Researcher: The target is a biotin/lipoyl-containing protein from Dokdonia, possibly a single domain of it: MSSPNIITFKCPPGMNADDSVTVDKLTITLNQKVKKGQLLAILSSGNYEVEITAESDGIITELLIEEDQILHRNDIMWKIKTINIAN

The starting minibinder is: PPPPKKLSDEQIDELIEFVRDLVEEYRRNPEKGVGSYHLRIINGRPDKPPEIELSIEVEREEVLDEILERIRKKLEEILEGAEVILRGKARSLN

A model of the two together, with the target as the first chain:
Amino acid sequence: MSSPNIITFKCPPGMNADDSVTVDKLTITLNQKVKKGQLLAILSSGNYEVEITAESDGIITELLIEEDQILHRNDIMWKIKTINIAN
Amino acid sequence: PPPPKKLSDEQIDELIEFVRDLVEEYRRNPEKGVGSYHLRIINGRPDKPPEIELSIEVEREEVLDEILERIRKKLEEILEGAEVILRGKARSLN
């Protein structure tokens, strides 16, 4: 059996090392199935926001953040085990 | 077919830094009439390219056009071969 792909998603790099972002919206929960393109989170800073969507079908196997949490670059946000969703 | 084109983390960081520095350059010259800005990045949608929207306070819309052209040129440098949507929205400075 091949191992499943587990992708760790990290807070994107900011404009500089001192910038932080806020989790403005978090649409997912632990063990949730997600589909490619599904909105997962919106992160914002004073001058920018980034909408994060799922790159592939999968399951949220770890969820390490909450709404309103302040993050810095490279903070681990979640892990997704990628799968083909047949149903 | 491969997954849709999307911006990498490095490309996003480079873009954010470029836009910040560019707007700051304009803001240092009061005659340019540039105020605050907000940058929105939408990445990873299925079947749609990444989208970048700059909302910016300007006295004159031609200054927005100048800024967008410089951003477009930068995007061509860092995203060779990748499709991206770039839009601007002017807000009133006064």

Modeller: All structures and binding outcomes here are predicted from models, not measured.

Researcher: The first step makes I16K and G44Q in the binder. Does it gain or lose affinity against the starting design, our incumbent?

Modeller: It loses predicted affinity. Helical Ile16 packs against target Met15 and Tyr48, and loop residue Gly44 makes a backbone hydrogen bond to target Thr53. The variant has no reliable pose, but a charge may suit that hydrophobic patch poorly.

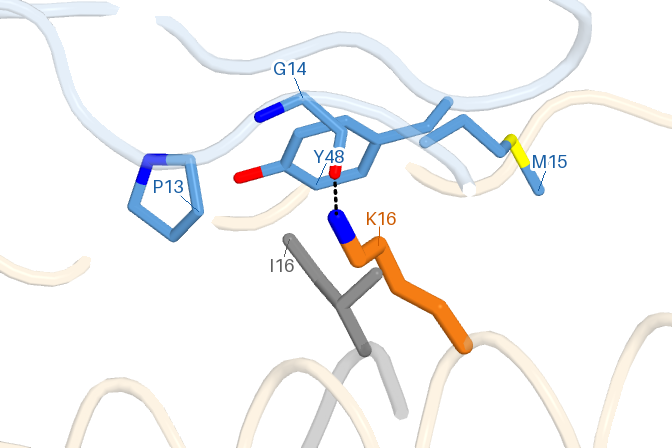
I16K near target Met15 and Tyr48, with the old side chain gray, the new one orange and target residues blue. Each close-up shows one of several predicted models, with close polar atoms joined by dashes; some don't hold up in repeat predictions, and the text doesn't count them.

Researcher: Does R20F with Y37Q bind better or worse?

Modeller: Worse, as modelled. Helical Arg20 only grazes target Met15 and Asn16, while Tyr37, on the binder's first strand, packs against target Asn47 and makes a backbone hydrogen bond to it. No dependable pose emerges to separate their effects.

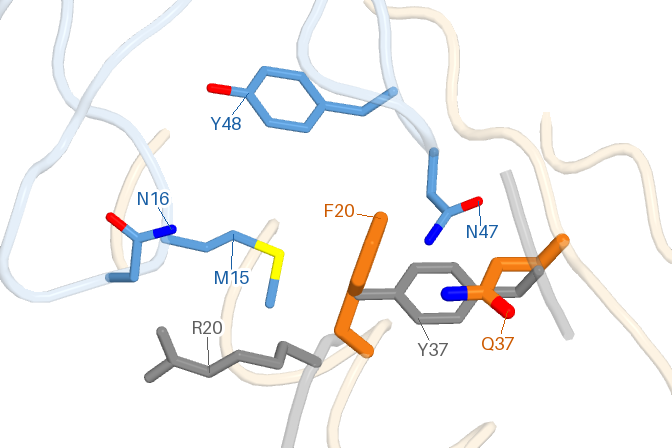
R20F and Y37Q near target Met15, Asn16 and Asn47.

Researcher: Does Y37F with R40S retain less affinity?

Modeller: Yes, less is predicted, and the pose is uncertain. Phenylalanine keeps the ring, but serine cannot reproduce the salt bridges from strand residue Arg40 to target Glu49 and Glu51, a plausible cost.

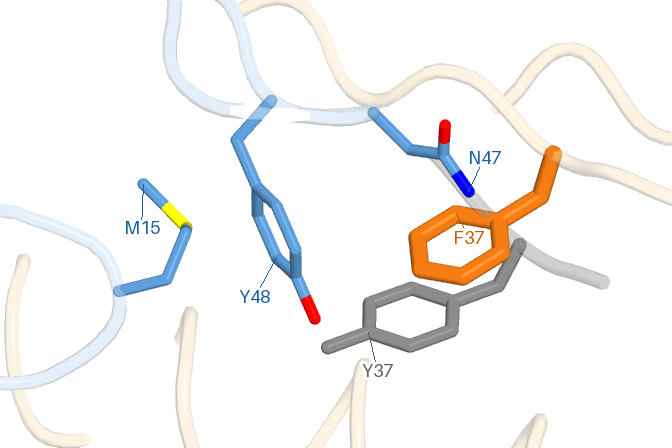
Y37F near target Met15, Asn47 and Tyr48.

Researcher: Do I16K, R20E, Y37I and P46K together outperform the incumbent?

Modeller: No, they underperform in the prediction, leaving the placement unresolved. Loop residue Pro46 rests on target Lys36 and Gly37, so lysine there might meet repulsion, though the other substitutions could matter as much.

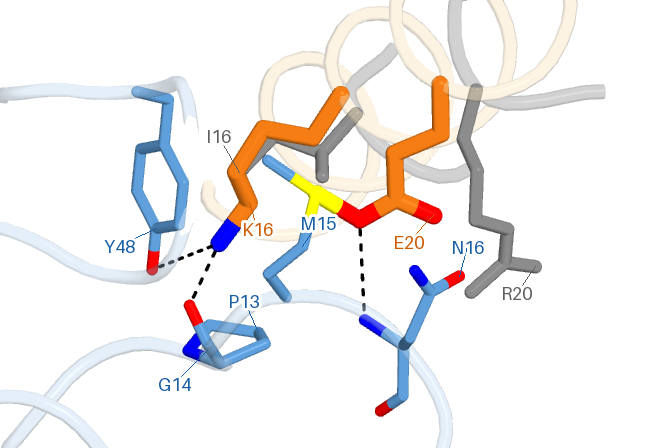
I16K and R20E near target Met15, Asn16 and Tyr48.

Researcher: Is P4E with Y37K a gain or a loss?

Modeller: A predicted loss, without a trustworthy pose. Loop residue Pro4 has no steady target contact, so suspicion falls on losing Tyr37's packing against target Asn47.

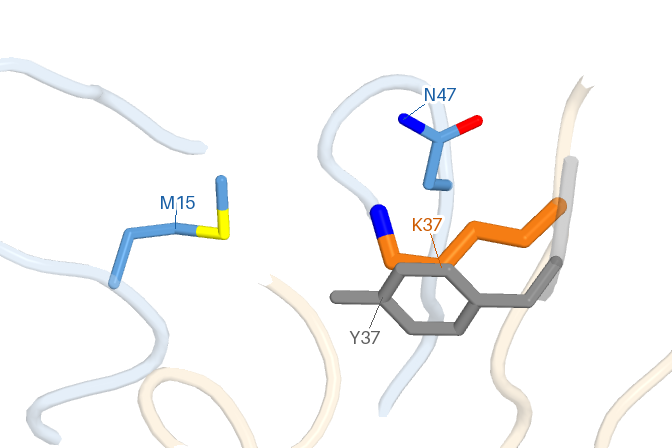
Y37K near target Met15 and Asn47.

Researcher: Would D9E with N43V bind better or worse?

Modeller: Computed binding drops. Helical Asp9 sits against target Pro13, and strand residue Asn43 just brushes target Glu51 and Thr53. The new pose is unsettled, and these light contacts don't explain the drop.

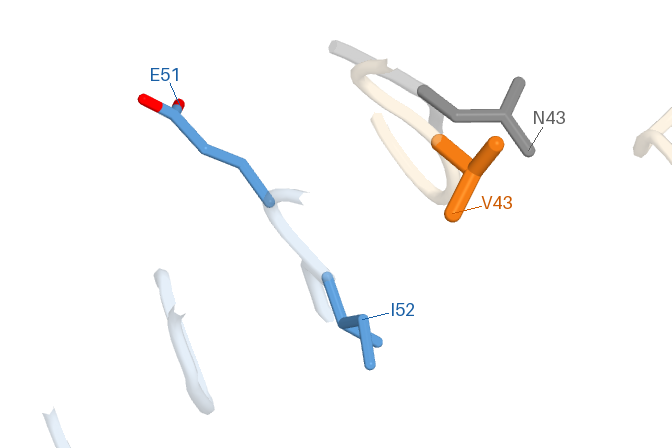
N43V near target Glu51 and Ile52.

Researcher: Is less affinity left after Y37Q and R40N?

Modeller: Yes, less is expected, with no clear docking. Binder residue 37 loses its ring, and neutral asparagine cannot replace Arg40's charge pairing with the target glutamates.

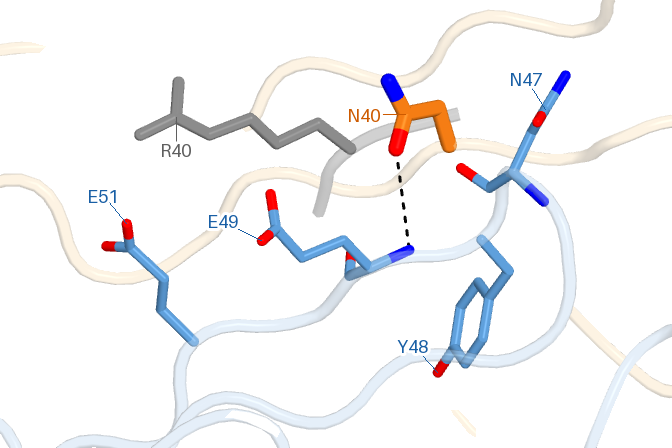
R40N near target Glu49 and Glu51.

Researcher: Does P4R with I41P beat the incumbent?

Modeller: No, it is predicted to fall short, and its pose is unreliable. Ile41 packs on target Val50 and pairs backbone to backbone with target Glu49 and Glu51. Proline lacks the amide hydrogen, so it probably disrupts this strand pairing.

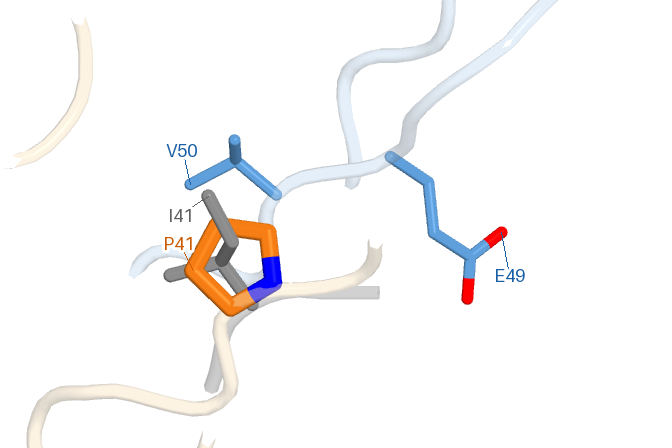
I41P laid onto the earlier design's pose, near target Glu49 and Val50.

Researcher: Do I16W and Y37N gain or lose affinity?

Modeller: Neither: predicted affinity is about the same, so the incumbent stays. Trp16 keeps target Met15 but loses Tyr48, while Asn37 keeps the backbone hydrogen bond to target Asn47 without the packing. Binder Ile12 now reaches target Met15, and Ile41 replaces Leu39 against target Tyr48. This repacking may offset the losses.

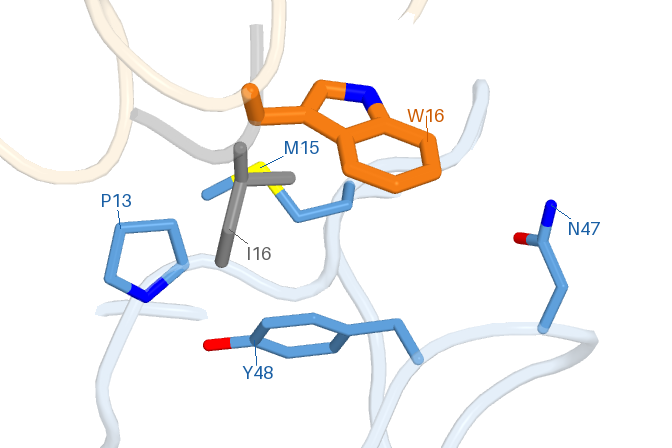
I16W near target Met15 and Tyr48.

Researcher: Is binding better or worse with P3K, I16Y, I42V and R45K?

Modeller: Worse in the model, with no firm pose. In the binder's loops, Pro3 makes no lasting contact and Arg45 skims target Thr53. Ile16 and strand residue Ile42, which lies against target Glu51, have more packing to lose, but no culprit is isolated.

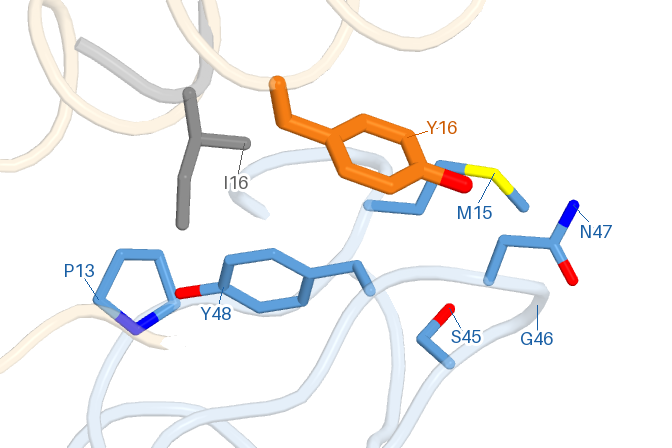
I16Y near target Met15 and Tyr48.

Researcher: Do R20Q, Y37V, H38K and P46I leave less affinity?

Modeller: Yes, by prediction. Strand residue His38 packs against target Glu49. Lysine could in principle pair with that acid, but the placement is too doubtful to tell, and packing at binder positions 37 and 46 may also suffer.

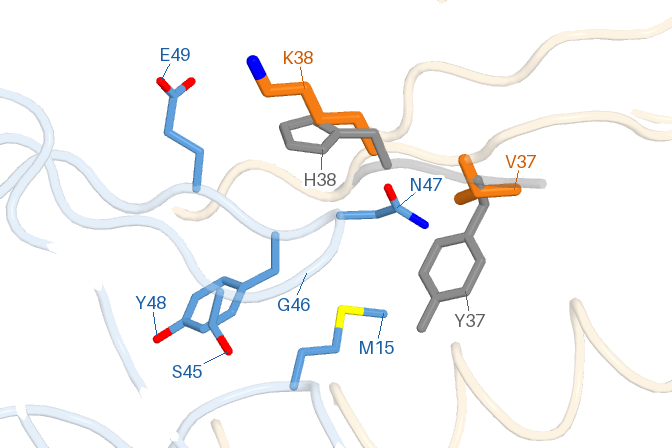
H38K and Y37V near target Asn47, Tyr48 and Glu49.

Researcher: Does E17K with R40D outperform the incumbent?

Modeller: No, it is computed to underperform and finds no convincing pose. Helical Glu17 hardly meets target Met15. The likelier problem is Asp40, which would face the target glutamates with a like charge.

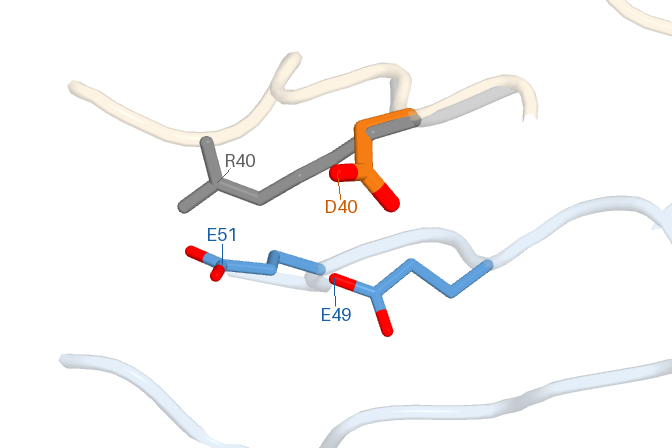
R40D laid onto the earlier design's pose, near target Glu49 and Glu51.

Researcher: Is affinity gained or lost with E17M, L39W, I41V and P46E?

Modeller: Lost, the prediction says, and the docking is ambiguous. Strand residue Leu39 pairs its backbone with target Asn47 and Glu49 and packs on target Tyr48. Tryptophan may crowd that spot, while Val41 offers target Val50 less surface.

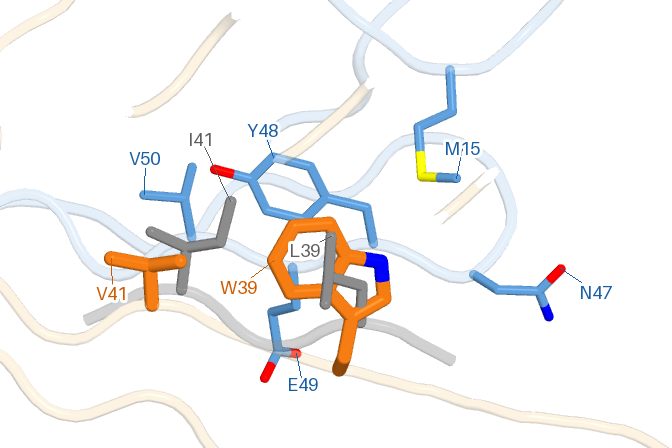
L39W and I41V near target Tyr48, Glu49 and Val50.

Researcher: Would R40F with R45L bind better or worse?

Modeller: Predicted binding is worse, with no secure pose. Arg45 makes little contact, whereas phenylalanine forfeits Arg40's salt bridges. Small, polar, acidic and aromatic replacements there all accompany losses, suggesting that the positive charge matters.

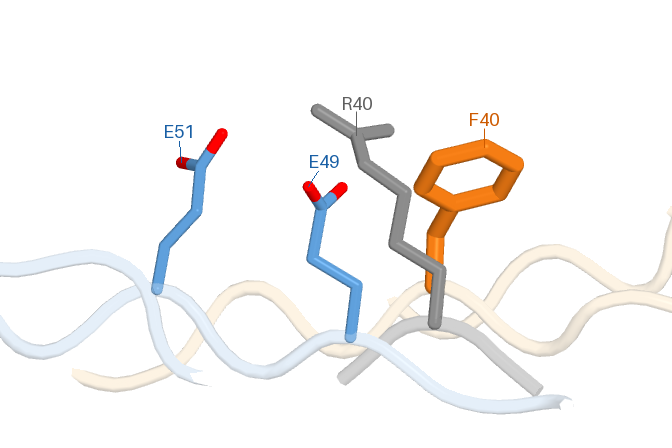
R40F near target Glu49 and Glu51.

Researcher: Does D9E with H38V retain less affinity?

Modeller: Yes, the modelled affinity is lower and the pose indeterminate. Valine may cover target Glu49 less well than His38, but Glu9 appears in an earlier loss too and could be responsible.

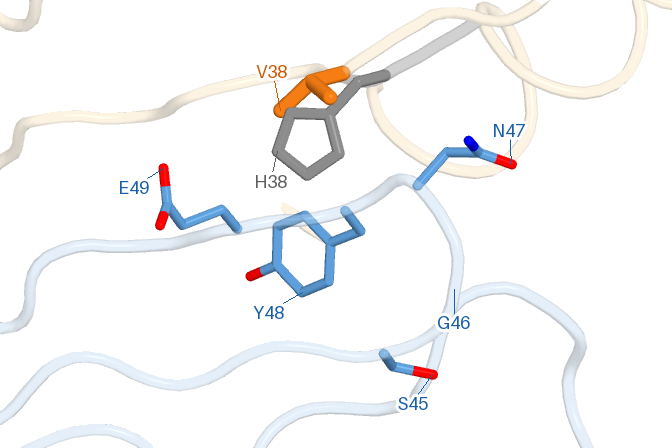
H38V near target Tyr48 and Glu49.

Researcher: Do D9Y and N43K outperform the incumbent?

Modeller: Yes, they are predicted to, and both carry forward. Where Asp9 meets target Pro13, Tyr9 packs against target Phe9, Pro12 and Ile52, a nonpolar surface suited to a ring. Lys43 only skirts target Glu51, Thr53 and Glu55, and binder Lys6 loses its salt bridge to Glu55. The broader packing may explain the gain, though neither substitution is tested alone.

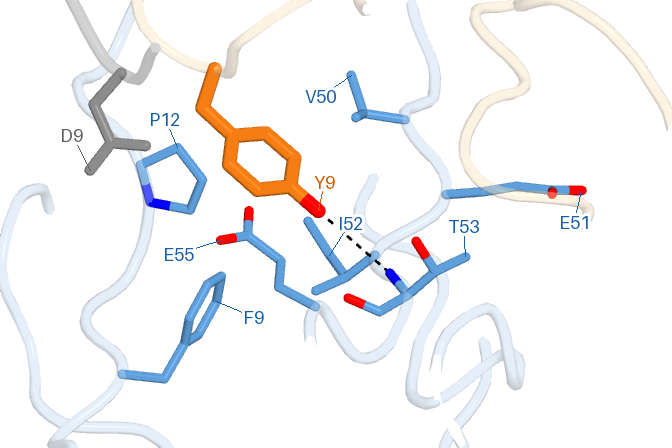
D9Y near target Phe9, Pro12 and Ile52.

Researcher: On that incumbent, do D13E, Y37W, I42V and R45P gain or lose affinity?

Modeller: They bring a large predicted gain and all carry forward. The pose shifts. Helical Asp13 lies against target Met15, whereas the longer Glu13 packs on target Pro13 and forms a salt bridge with target Arg73. Trp37 keeps the Asn47 contacts and extends its larger ring to target Met15. Val42 still rests on target Glu51.

Arg45 scarcely reaches target Gly37, but Pro45 packs against target Lys36, Gly37 and Glu55, perhaps also stiffening its loop. Binder Lys6 regains its salt bridge, and Tyr9 hydrogen-bonds to the backbone of target Lys10. No single substitution can take the credit.

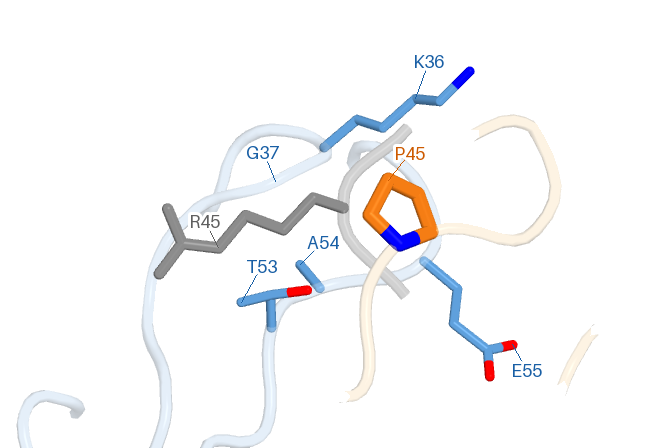
R45P, with the old binder laid onto the new pose, near target Lys36, Gly37 and Glu55.

Researcher: Is binding then better or worse with K6N and Y9D?

Modeller: Better, as predicted, so both are kept. In the binder's opening loop, Asn6 trades Lys6's salt bridge and packing with target Glu55 for a hydrogen bond. The restored Asp9 touches only target Pro13, giving up Tyr9's hydrogen bond and its packing along target Lys10 to Pro12. Binder Lys43 gains packing on target Val50 but loses a salt bridge to Glu55, and Pro45 also leaves Glu55. These contacts don't readily explain the gain; the best residue at position 9 may depend on the pose.

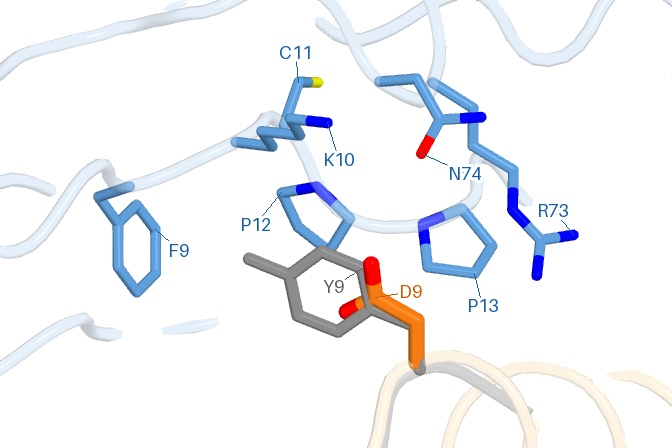
Y9D near target Lys10, Cys11, Pro12 and Pro13.

Researcher: Which design is best overall?

Modeller: This last incumbent, with a confident modelled interface and far better predicted binding than the start. It carries K6N, D13E, Y37W, I42V, N43K and R45P: PPPPKNLSDEQIEELIEFVRDLVEEYRRNPEKGVGSWHLRIVKGPPDKPPEIELSIEVEREEVLDEILERIRKKLEEILEGAEVILRGKARSLN

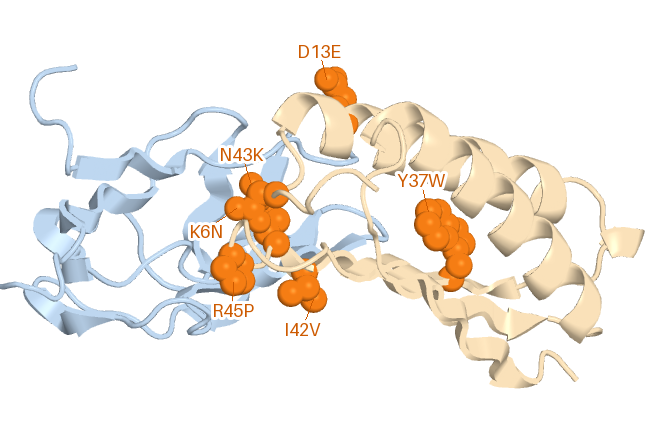
The final complex, with the target pale blue, the binder pale orange and side chains that differ from the start as orange spheres.

Researcher: What does this target want from a binder?

Modeller: The predictions favor a binder strand whose backbone, at Leu39, Ile41 and Lys43, pairs with the target from Asn47 to Thr53. They favor hydrophobic side chains at binder positions 12, 16, 39 and 41, covering target Pro13, Met15, Tyr48 and Val50. The best design adds Trp37 against target Met15 and Asn47, and Pro45 against target Lys36 and Gly37. Its charges complement the target's: Arg40 with target Glu51, Glu13 with target Arg73, and Asp47 with target Lys36.

The predictions disfavor proline within the paired strand, replacing Arg40 with a neutral or acidic residue, lysine at position 16 and glutamate at position 9. Most smaller residues at position 37 also accompany losses, although the asparagine variant holds level. Since every step combines substitutions, these single-position preferences remain inferences.